Side-chain changes in a minibinder against a Streptomyces DUF4326 protein

The starting design is a helical minibinder of 94 residues, modelled against the DUF4326 domain-containing protein of Streptomyces europaeiscabiei. All structures here are predictions, and every outcome is computed from them rather than measured.

Target sequence: MTDTATDPAVTRPARIQRRRIKGWRKPEGAVIVDRTSQWGNPFTVGTDADDRAHAAALYREWLENNSYEVHPPNSTPEHRQAMDRLRDWIITHAVALRGRDLVCWCPLPEPGQPDHCHAAVLLELANAPSTAA

Starting binder sequence: GEEEEEDEEDEEEYEELIEEIVKLIEILVEMGEEKFQEQQQGIGEKISQIFYSDKALKKLYKRLPKVKGKNPEVKKKIVAFVKAYLDGPEEDAY

Computed backbone of the complex, before any changes:
Amino acid sequence: MTDTATDPAVTRPARIQRRRIKGWRKPEGAVIVDRTSQWGNPFTVGTDADDRAHAAALYREWLENNSYEVHPPNSTPEHRQAMDRLRDWIITHAVALRGRDLVCWCPLPEPGQPDHCHAAVLLELANAPSTAA
Amino acid sequence: GEEEEEDEEDEEEYEELIEEIVKLIEILVEMGEEKFQEQQQGIGEKISQIFYSDKALKKLYKRLPKVKGKNPEVKKKIVAFVKAYLDGPEEDAY
């Protein structure tokens, strides 16, 4: 009958800030992607990065290019293998995040400013056009 | 800012939540990482109900070493999870 109906849940997923307030609950349908889940950014401020923007950039490079700068003491083969398994898991399961709001602790950006959160990378990954060709 | 103190009613409420969380963790440490991957959103949501209280998180943190099971890697992840929240919001951790 109708051609295609746009599902509002698919058109504009958002990044949500998780709050430490009594009674706060994750919105239905949203996914927690901070370090309390496997979606979390393994590059931490202080250890690996100078600030959140740097940590998000490391996350992006890692997922997009399989390029990562780990420093001692985290440069062991075991850590490298764990990072490889985690990256593979994220890429394999990213389709499950398509169209869903993503929840992290990071402050939301001011209008017009970049979101310095790894969740922005996940939004891009999950909602990118298929490259199956 | 204003300091918020927890009263006895809050403590009774999160004591029940802590017990529920510990029982769930006991099951997951026994069942293994694949089950933990399936349930981690649910665990996170339940722990979120006590996030407002550092006292509650510290109580949960003290209970975790006593949890036994076949899969210590699962316990380590949950301990790190709770530790990150206890250390967390001053750094705006993610």

The binder rests mainly on target loops. Its helix 2 runs from target Q38 past I32 and K26 to R18 and R20, while helix 4 lies against target T36 and W105. Binder D10 and E13 form salt bridges with target K22, and binder D54 with target R20. The binder's last residue, Y94, packs among target N41, V45, R52, A55 and C106. Each trial is made from, and compared with, the working design, the best one so far.

Trial 1. Y52K and F81D replace aromatic side chains with charged ones. Binder Y52, in the loop after helix 2, packs on target I21 and K22, and F81, in helix 4, on target T36. The variant ranks far lower and has no reliable pose. Lysine beside target K22 may be repelled, and aspartate cannot supply a ring's packing surface, but the two effects are not separated.

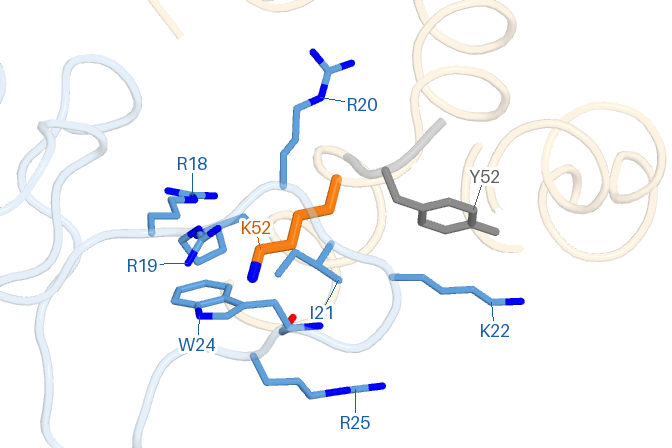
Y52K near target R20, I21 and K22, overlaid on the earlier pose, with the old side chain gray, the new one orange and target residues blue. Dashes in these pictures mark polar contacts in a single prediction; the text goes by what most predictions agree on, which may be fewer bonds.

Trial 2. Q37I and Q40L lie in helix 2, and K58L in helix 3. Both glutamines hydrogen-bond to target Q38, and Q40 also packs on target S37; K58 has no lasting contact. The result is a predicted gain, and all three changes enter the working design. Binder I37 now packs on target W89, L40 on target S37 and Q38, and Q41 on target V31, while L58 stays clear. Nonpolar packing may serve this patch better than hydrogen bonds that must compete with water, though no single change can be credited.

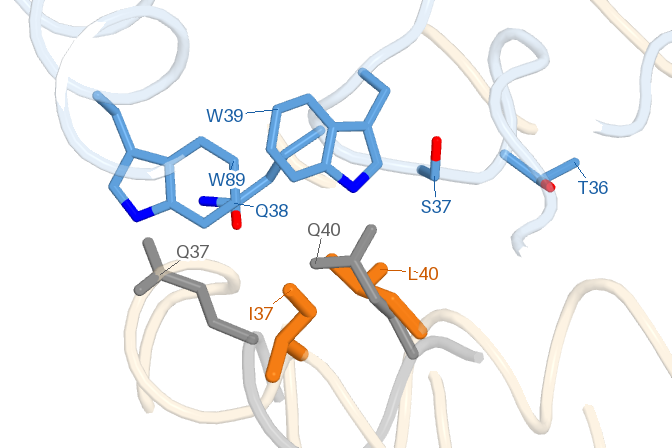
Q37I and Q40L with target S37, Q38, W39 and W89.

Trial 3. G44L and F51M both fall in helix 2. G44 only grazes target R18, I32 and T36, whereas F51 packs on target W105 and bonds through its backbone to target R20. This pair ranks lower. L44 packs on target I32 and makes a backbone hydrogen bond to target R18; M51 keeps the old contacts and adds packing on target R18 and R20. Elsewhere, binder F81 loses target D34 and binder E90 its salt bridge to target R20. A leucine where glycine allowed close approach may nudge the helices out of place.

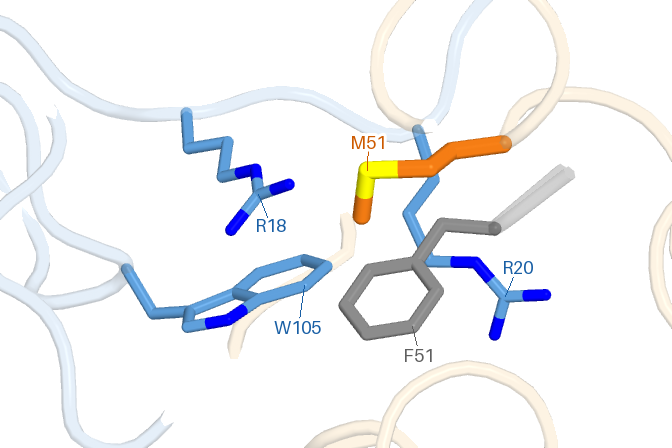
F51M with target R18, R20 and W105.

Trial 4. G44L is combined with Q49Y, also in helix 2. G44 sits close to target R18, I32 and T36, and Q49 packs on target R25. A large predicted loss follows, with no dependable placement of the binder. Both changes add bulk along the contacting helix, so crowding is a plausible cause.

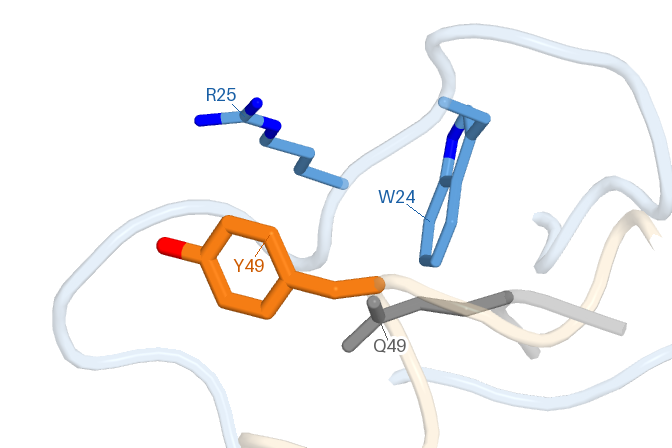
Q49Y with target W24 and R25.

Trial 5. The changes are E4Q, E45D and F51M. E4, in helix 1, makes no steady contact; E45, in helix 2, packs on target K26 and forms a salt bridge with it; F51 meets target R20 and W105. The design ranks far lower, and its pose is uncertain. Since M51 keeps its contacts in trial 3, suspicion falls more on D45, which retains the charge but is shorter and less favorable in a helix.

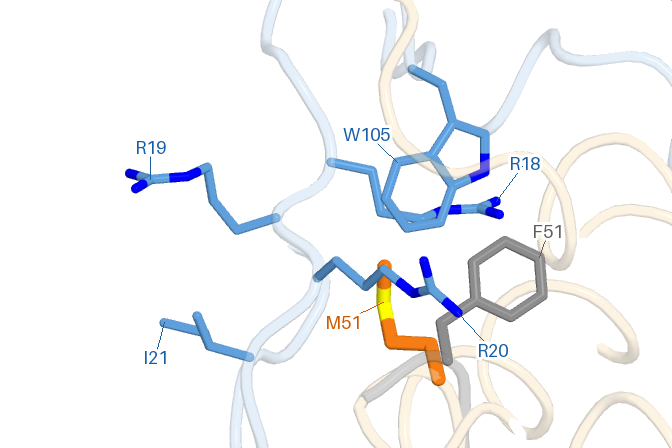
F51M near target R18, R20 and W105, overlaid on the earlier pose.

Trial 6. D10E and Y14L in helix 1 accompany Q49E. D10 pairs with target K22, Y14 has no regular target partner, and Q49 packs on target R25. Together they give a predicted loss. E10 preserves the salt bridge and L14 stays off the target, but E49 scarcely reaches target R25, and binder S48 no longer packs on target W24. Looser packing along this loop may be responsible, despite a charge that would seem to suit arginine.

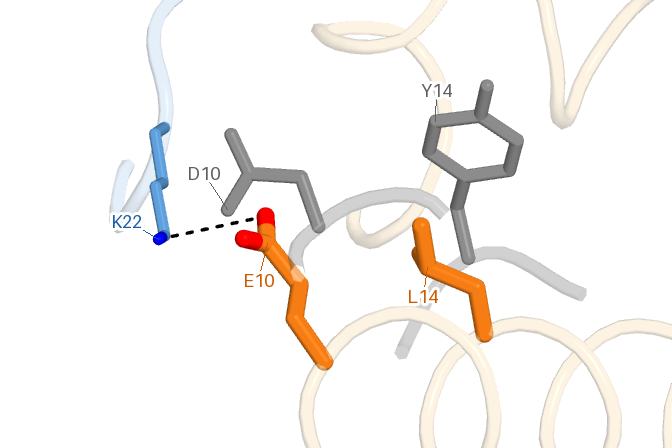
D10E and Y14L with target K22.

Trial 7. K77R and Y85T alter helix 4. K77 just brushes target R35 and S37, and Y85 packs on target R20 and W105. The variant ranks higher and becomes the working design. R77 packs on target R35 and hydrogen-bonds to the backbone of target R35 and S37, while T85 has only a faint contact with target R20. Arginine's broad guanidinium group is well suited to backbone carbonyls and may outweigh the lost ring, although the smaller threonine could itself help.

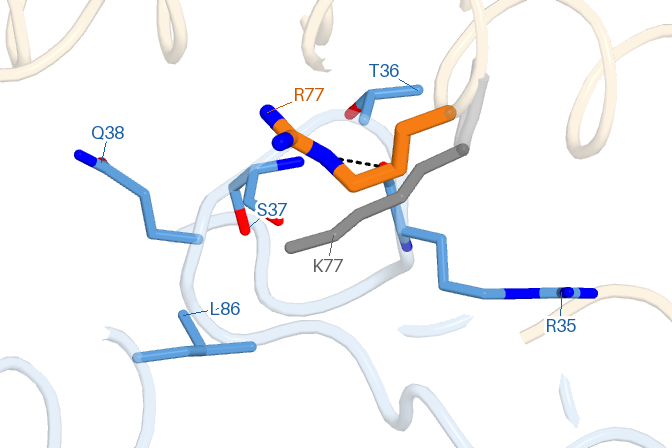
K77R with target R35, T36, S37 and Q38.

Trial 8. E33H and E34K change the loop before helix 2, and E45F the helix itself. E33 packs on target Q38, E34 lightly touches it, and E45 pairs with target K26. The predicted loss is large, and no credible pose emerges. Removing three acids and adding a lysine probably weakens attraction to a site rich in basic residues.

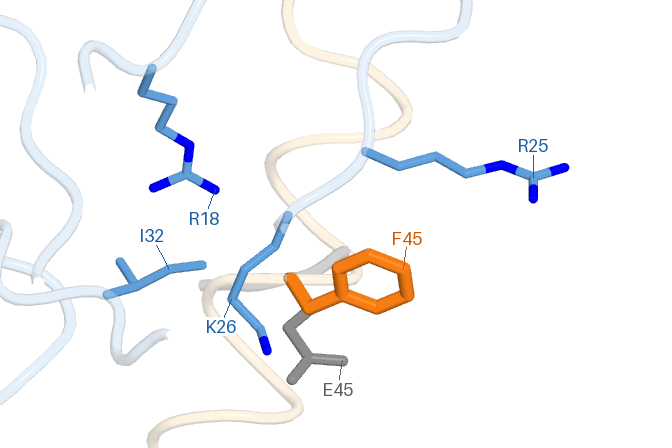
E45F with target R18, R25, K26 and I32.

Trial 9. D10K reverses the charge that pairs with target K22, and I78V shortens a helix 4 residue that packs on target T36. The design ranks far lower, without a settled pose. Lysine facing lysine is the likelier problem, but thinner packing at position 78 may contribute.

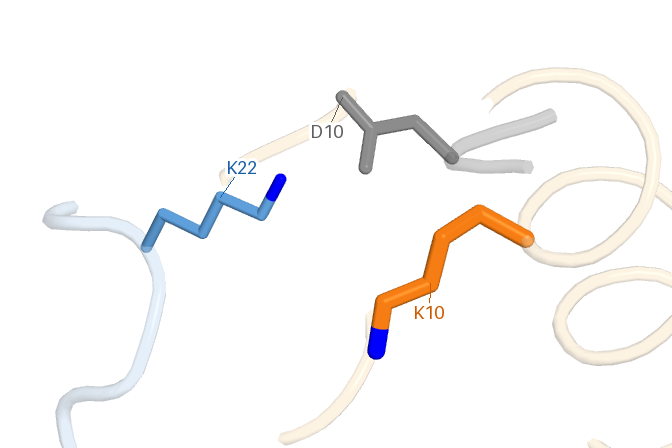
D10K with target K22.

Trial 10. I37F and E45Q affect helix 2, where I37 packs on target W89 and E45 forms its salt bridge with target K26. The ranking is about the same, and neither change is kept. F37 packs on target W39 instead, Q45 only skims target R25, K26 and I32, and binder Q49 loses its packing on target R25. The salt bridge thus seems dispensable here, unless the new aromatic contact offsets its removal.

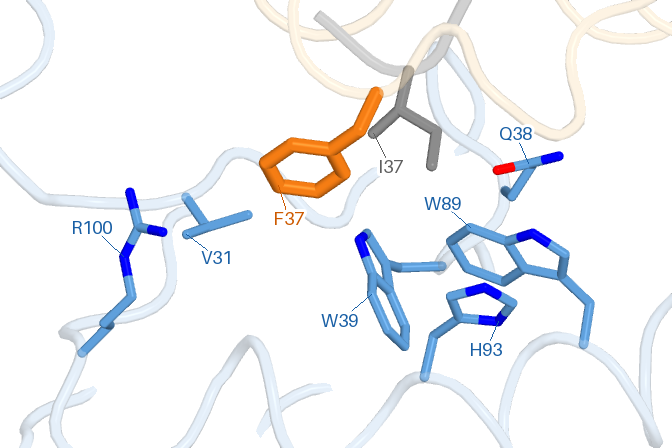
I37F with target Q38, W39 and W89.

Trial 11. E45Q is joined by Q49Y and Y94L. E45 pairs with target K26, and Q49 packs on and hydrogen-bonds to target R25. Y94 packs in its pocket and bonds to the backbone of target R35, F43 and V45. The outcome is a large predicted loss, with the binder's position unresolved. Because Q45 is tolerated in trial 10, the other changes are more suspect: leucine lacks tyrosine's ring and hydroxyl, and Y49 also features in the loss in trial 4.

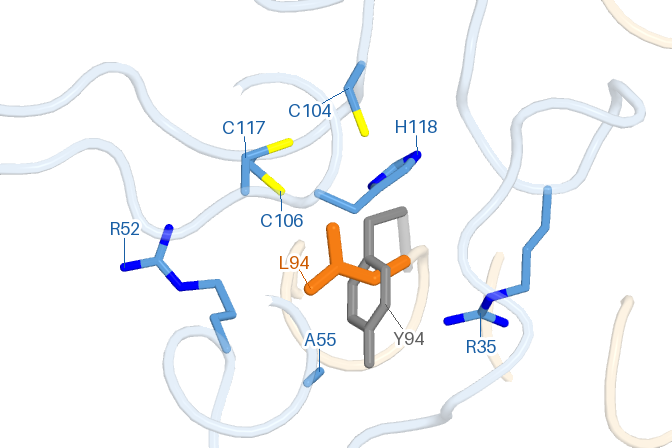
Y94L with target R35, R52, A55 and C106.

Trial 12. E45R and F51T replace the partner of target K26 and a ring that packs on target R18, R20 and W105. This variant ranks far lower. In its model, R45 has left target K26 and only grazes target T36, and T51 hydrogen-bonds to target R18 without the former packing. Charge repulsion at 45 and a short, branched side chain at 51 could each favor this altered arrangement.

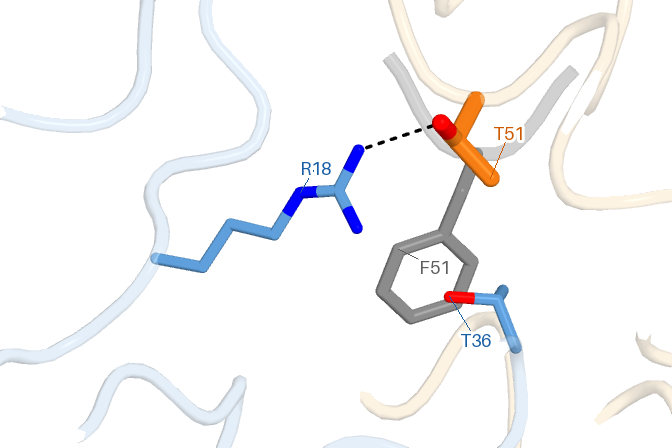
F51T with target R18 and T36, the earlier binder overlaid on the new pose.

Trial 13. G44L is paired with D92F. G44 lies near target R18, I32 and T36, and D92, in the binder's tail, packs on target V45. The prediction shows a large loss and no trustworthy pose. Every variant with L44 ranks lower, which suggests little room there, although it is never tested alone and F92 may disturb the tail.

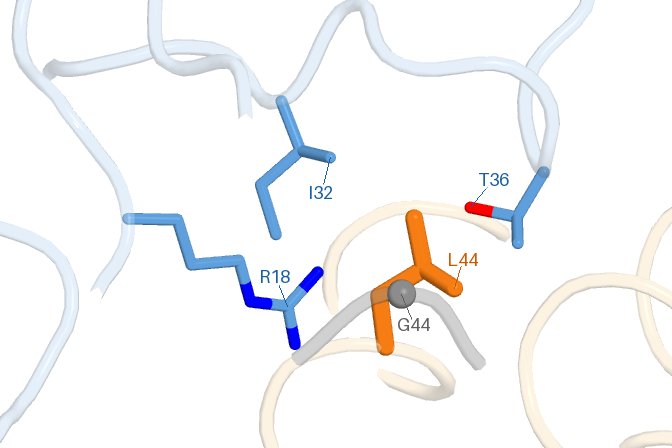
G44L with target R18, I32 and T36.

Trial 14. Q41I, E45D and Q49D occupy successive turns of helix 2. Q41 packs on target I32 and bonds to its backbone, E45 meets target K26, and Q49 bonds to target R25. The variant ranks far lower and cannot be placed with confidence. Isoleucine has no side-chain hydrogen-bonding group, and the short aspartates may reach poorly or weaken the helix, so added negative charge is apparently not enough.

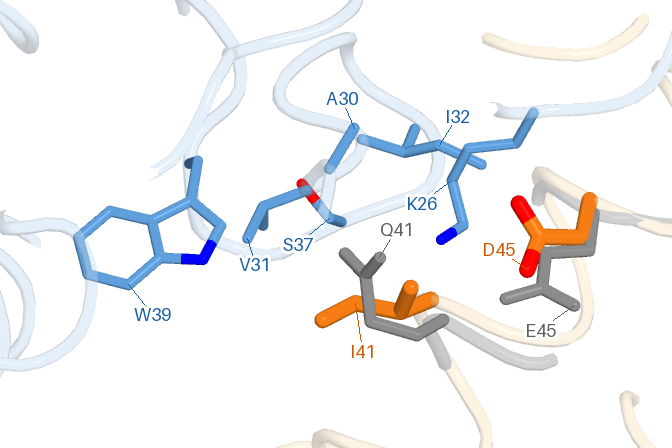
Q41I and E45D near target K26, V31 and I32, overlaid on the earlier pose.

Trial 15. E33L and F51R replace residues that pack, respectively, on target Q38 and on target R18, R20 and W105. A large predicted loss results, leaving the pose in doubt. An arginine beside two target arginines is probably repelled, though the lost acid at 33 may matter too.

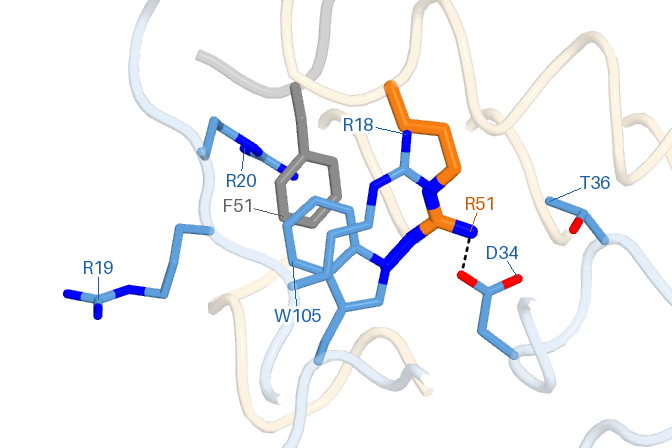
F51R with target R18, R20 and W105.

Trial 16. E33S shortens the residue against target Q38, and F81V the one spanning target D34, R35, T36 and W105. The design ranks far lower, with no well-defined pose. Valine is unlikely to cover the ring's broad footprint, but E33 has also been changed only in losing variants, so the cause remains ambiguous.

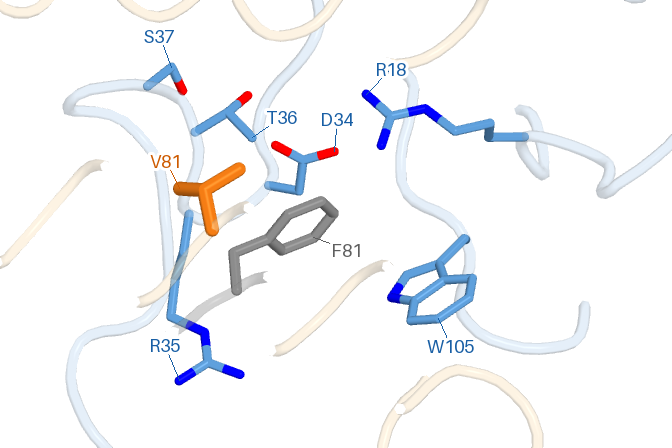
F81V near target D34, R35, T36 and W105, overlaid on the earlier pose.

Trial 17. F51E comes with A93M in the tail. F51 packs on target R18, R20 and W105, and A93 is in marginal contact with target R35 and W105. The ranking is essentially unchanged, and the working design stands. E51 forms a salt bridge with target R18 while retaining target R20 and W105, and M93 packs on target W105. Binder E33, R77 and Y94 gain hydrogen bonds, but Q41 loses packing on target I32, E45 its salt bridge, and S48 its bond to target R18. These shifts may roughly cancel.

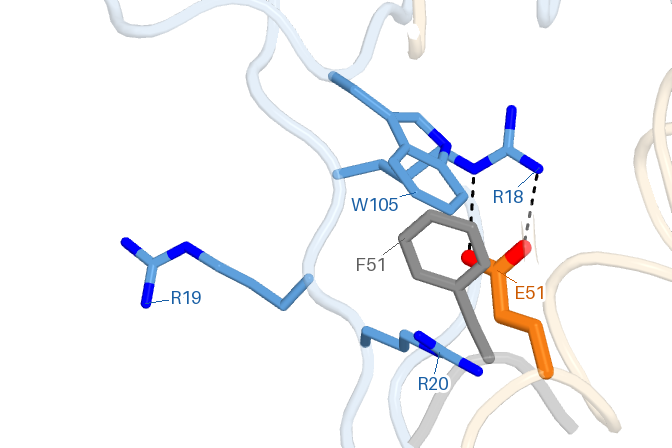
F51E with target R18, R20 and W105.

Trial 18. E2N, in helix 1, is combined with F51M. E2 has no persistent target contact, and F51 packs on target R18, R20 and W105, with a backbone bond to R20. The pair ranks higher and is carried forward. N2 stays away from the target and M51 makes the same contacts as phenylalanine, so contacts do not explain the gain. Flexible methionine may fit more comfortably, but it is not isolated; the losses in trials 3 and 5 could reflect their other changes or the earlier helix 4 sequence.

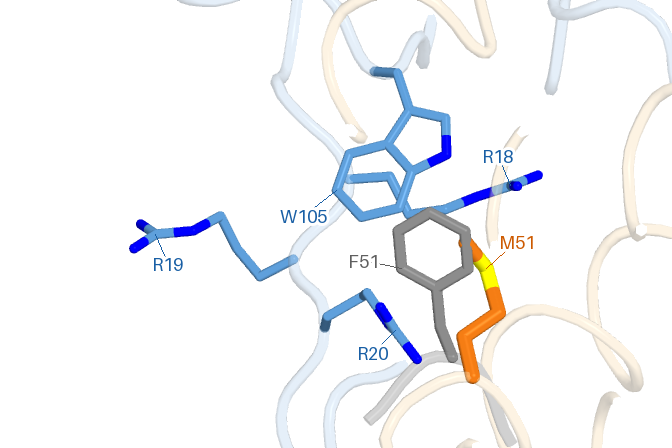
F51M with target R18, R20 and W105.

The best design overall is that of trial 18, carrying E2N, Q37I, Q40L, F51M, K58L, K77R and Y85T. It ranks far higher than the start, and its interface is predicted with confidence.

Final binder sequence: GNEEEEDEEDEEEYEELIEEIVKLIEILVEMGEEKFIEQLQGIGEKISQIMYSDKALLKLYKRLPKVKGKNPEVKKRIVAFVKATLDGPEEDAY

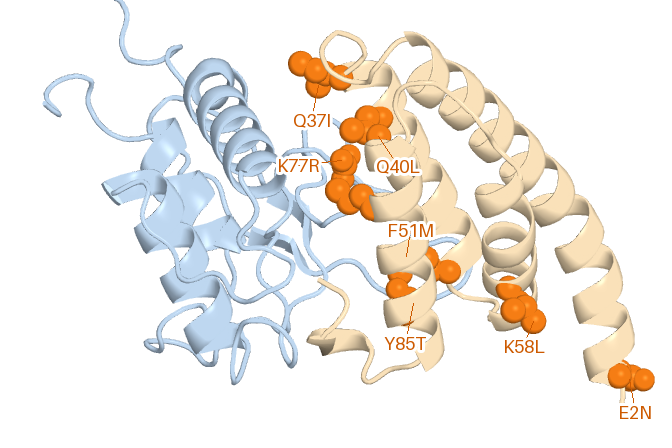
The final complex, with the target pale blue, the binder pale orange and side chains that differ from the start as orange spheres.

The predictions favor a binder that combines nonpolar packing with well-placed acids, though every trial mixes changes and individual assignments remain inferences. On helix 2, they favor hydrophobic residues at 37 and 40 against target W89, S37 and Q38, glycine at 44, and glutamines at 41 and 49 facing target I32 and R25. Position 51, beside target R18, R20 and W105, appears to accept methionine, phenylalanine or glutamate. On helix 4, arginine at 77 reaches the target backbone and I78 and F81 cover target T36, while 85 need not be aromatic. Binder Y52 against target I21 and K22, and Y94 in its pocket, are best retained, as are an acid at 10 and glutamates at 33 and 45, although 45 can tolerate glutamine. The predictions disfavor positive charge facing the target's lysines and arginines, added bulk at 44 or 49, and shortened side chains at 45, 51 or 81.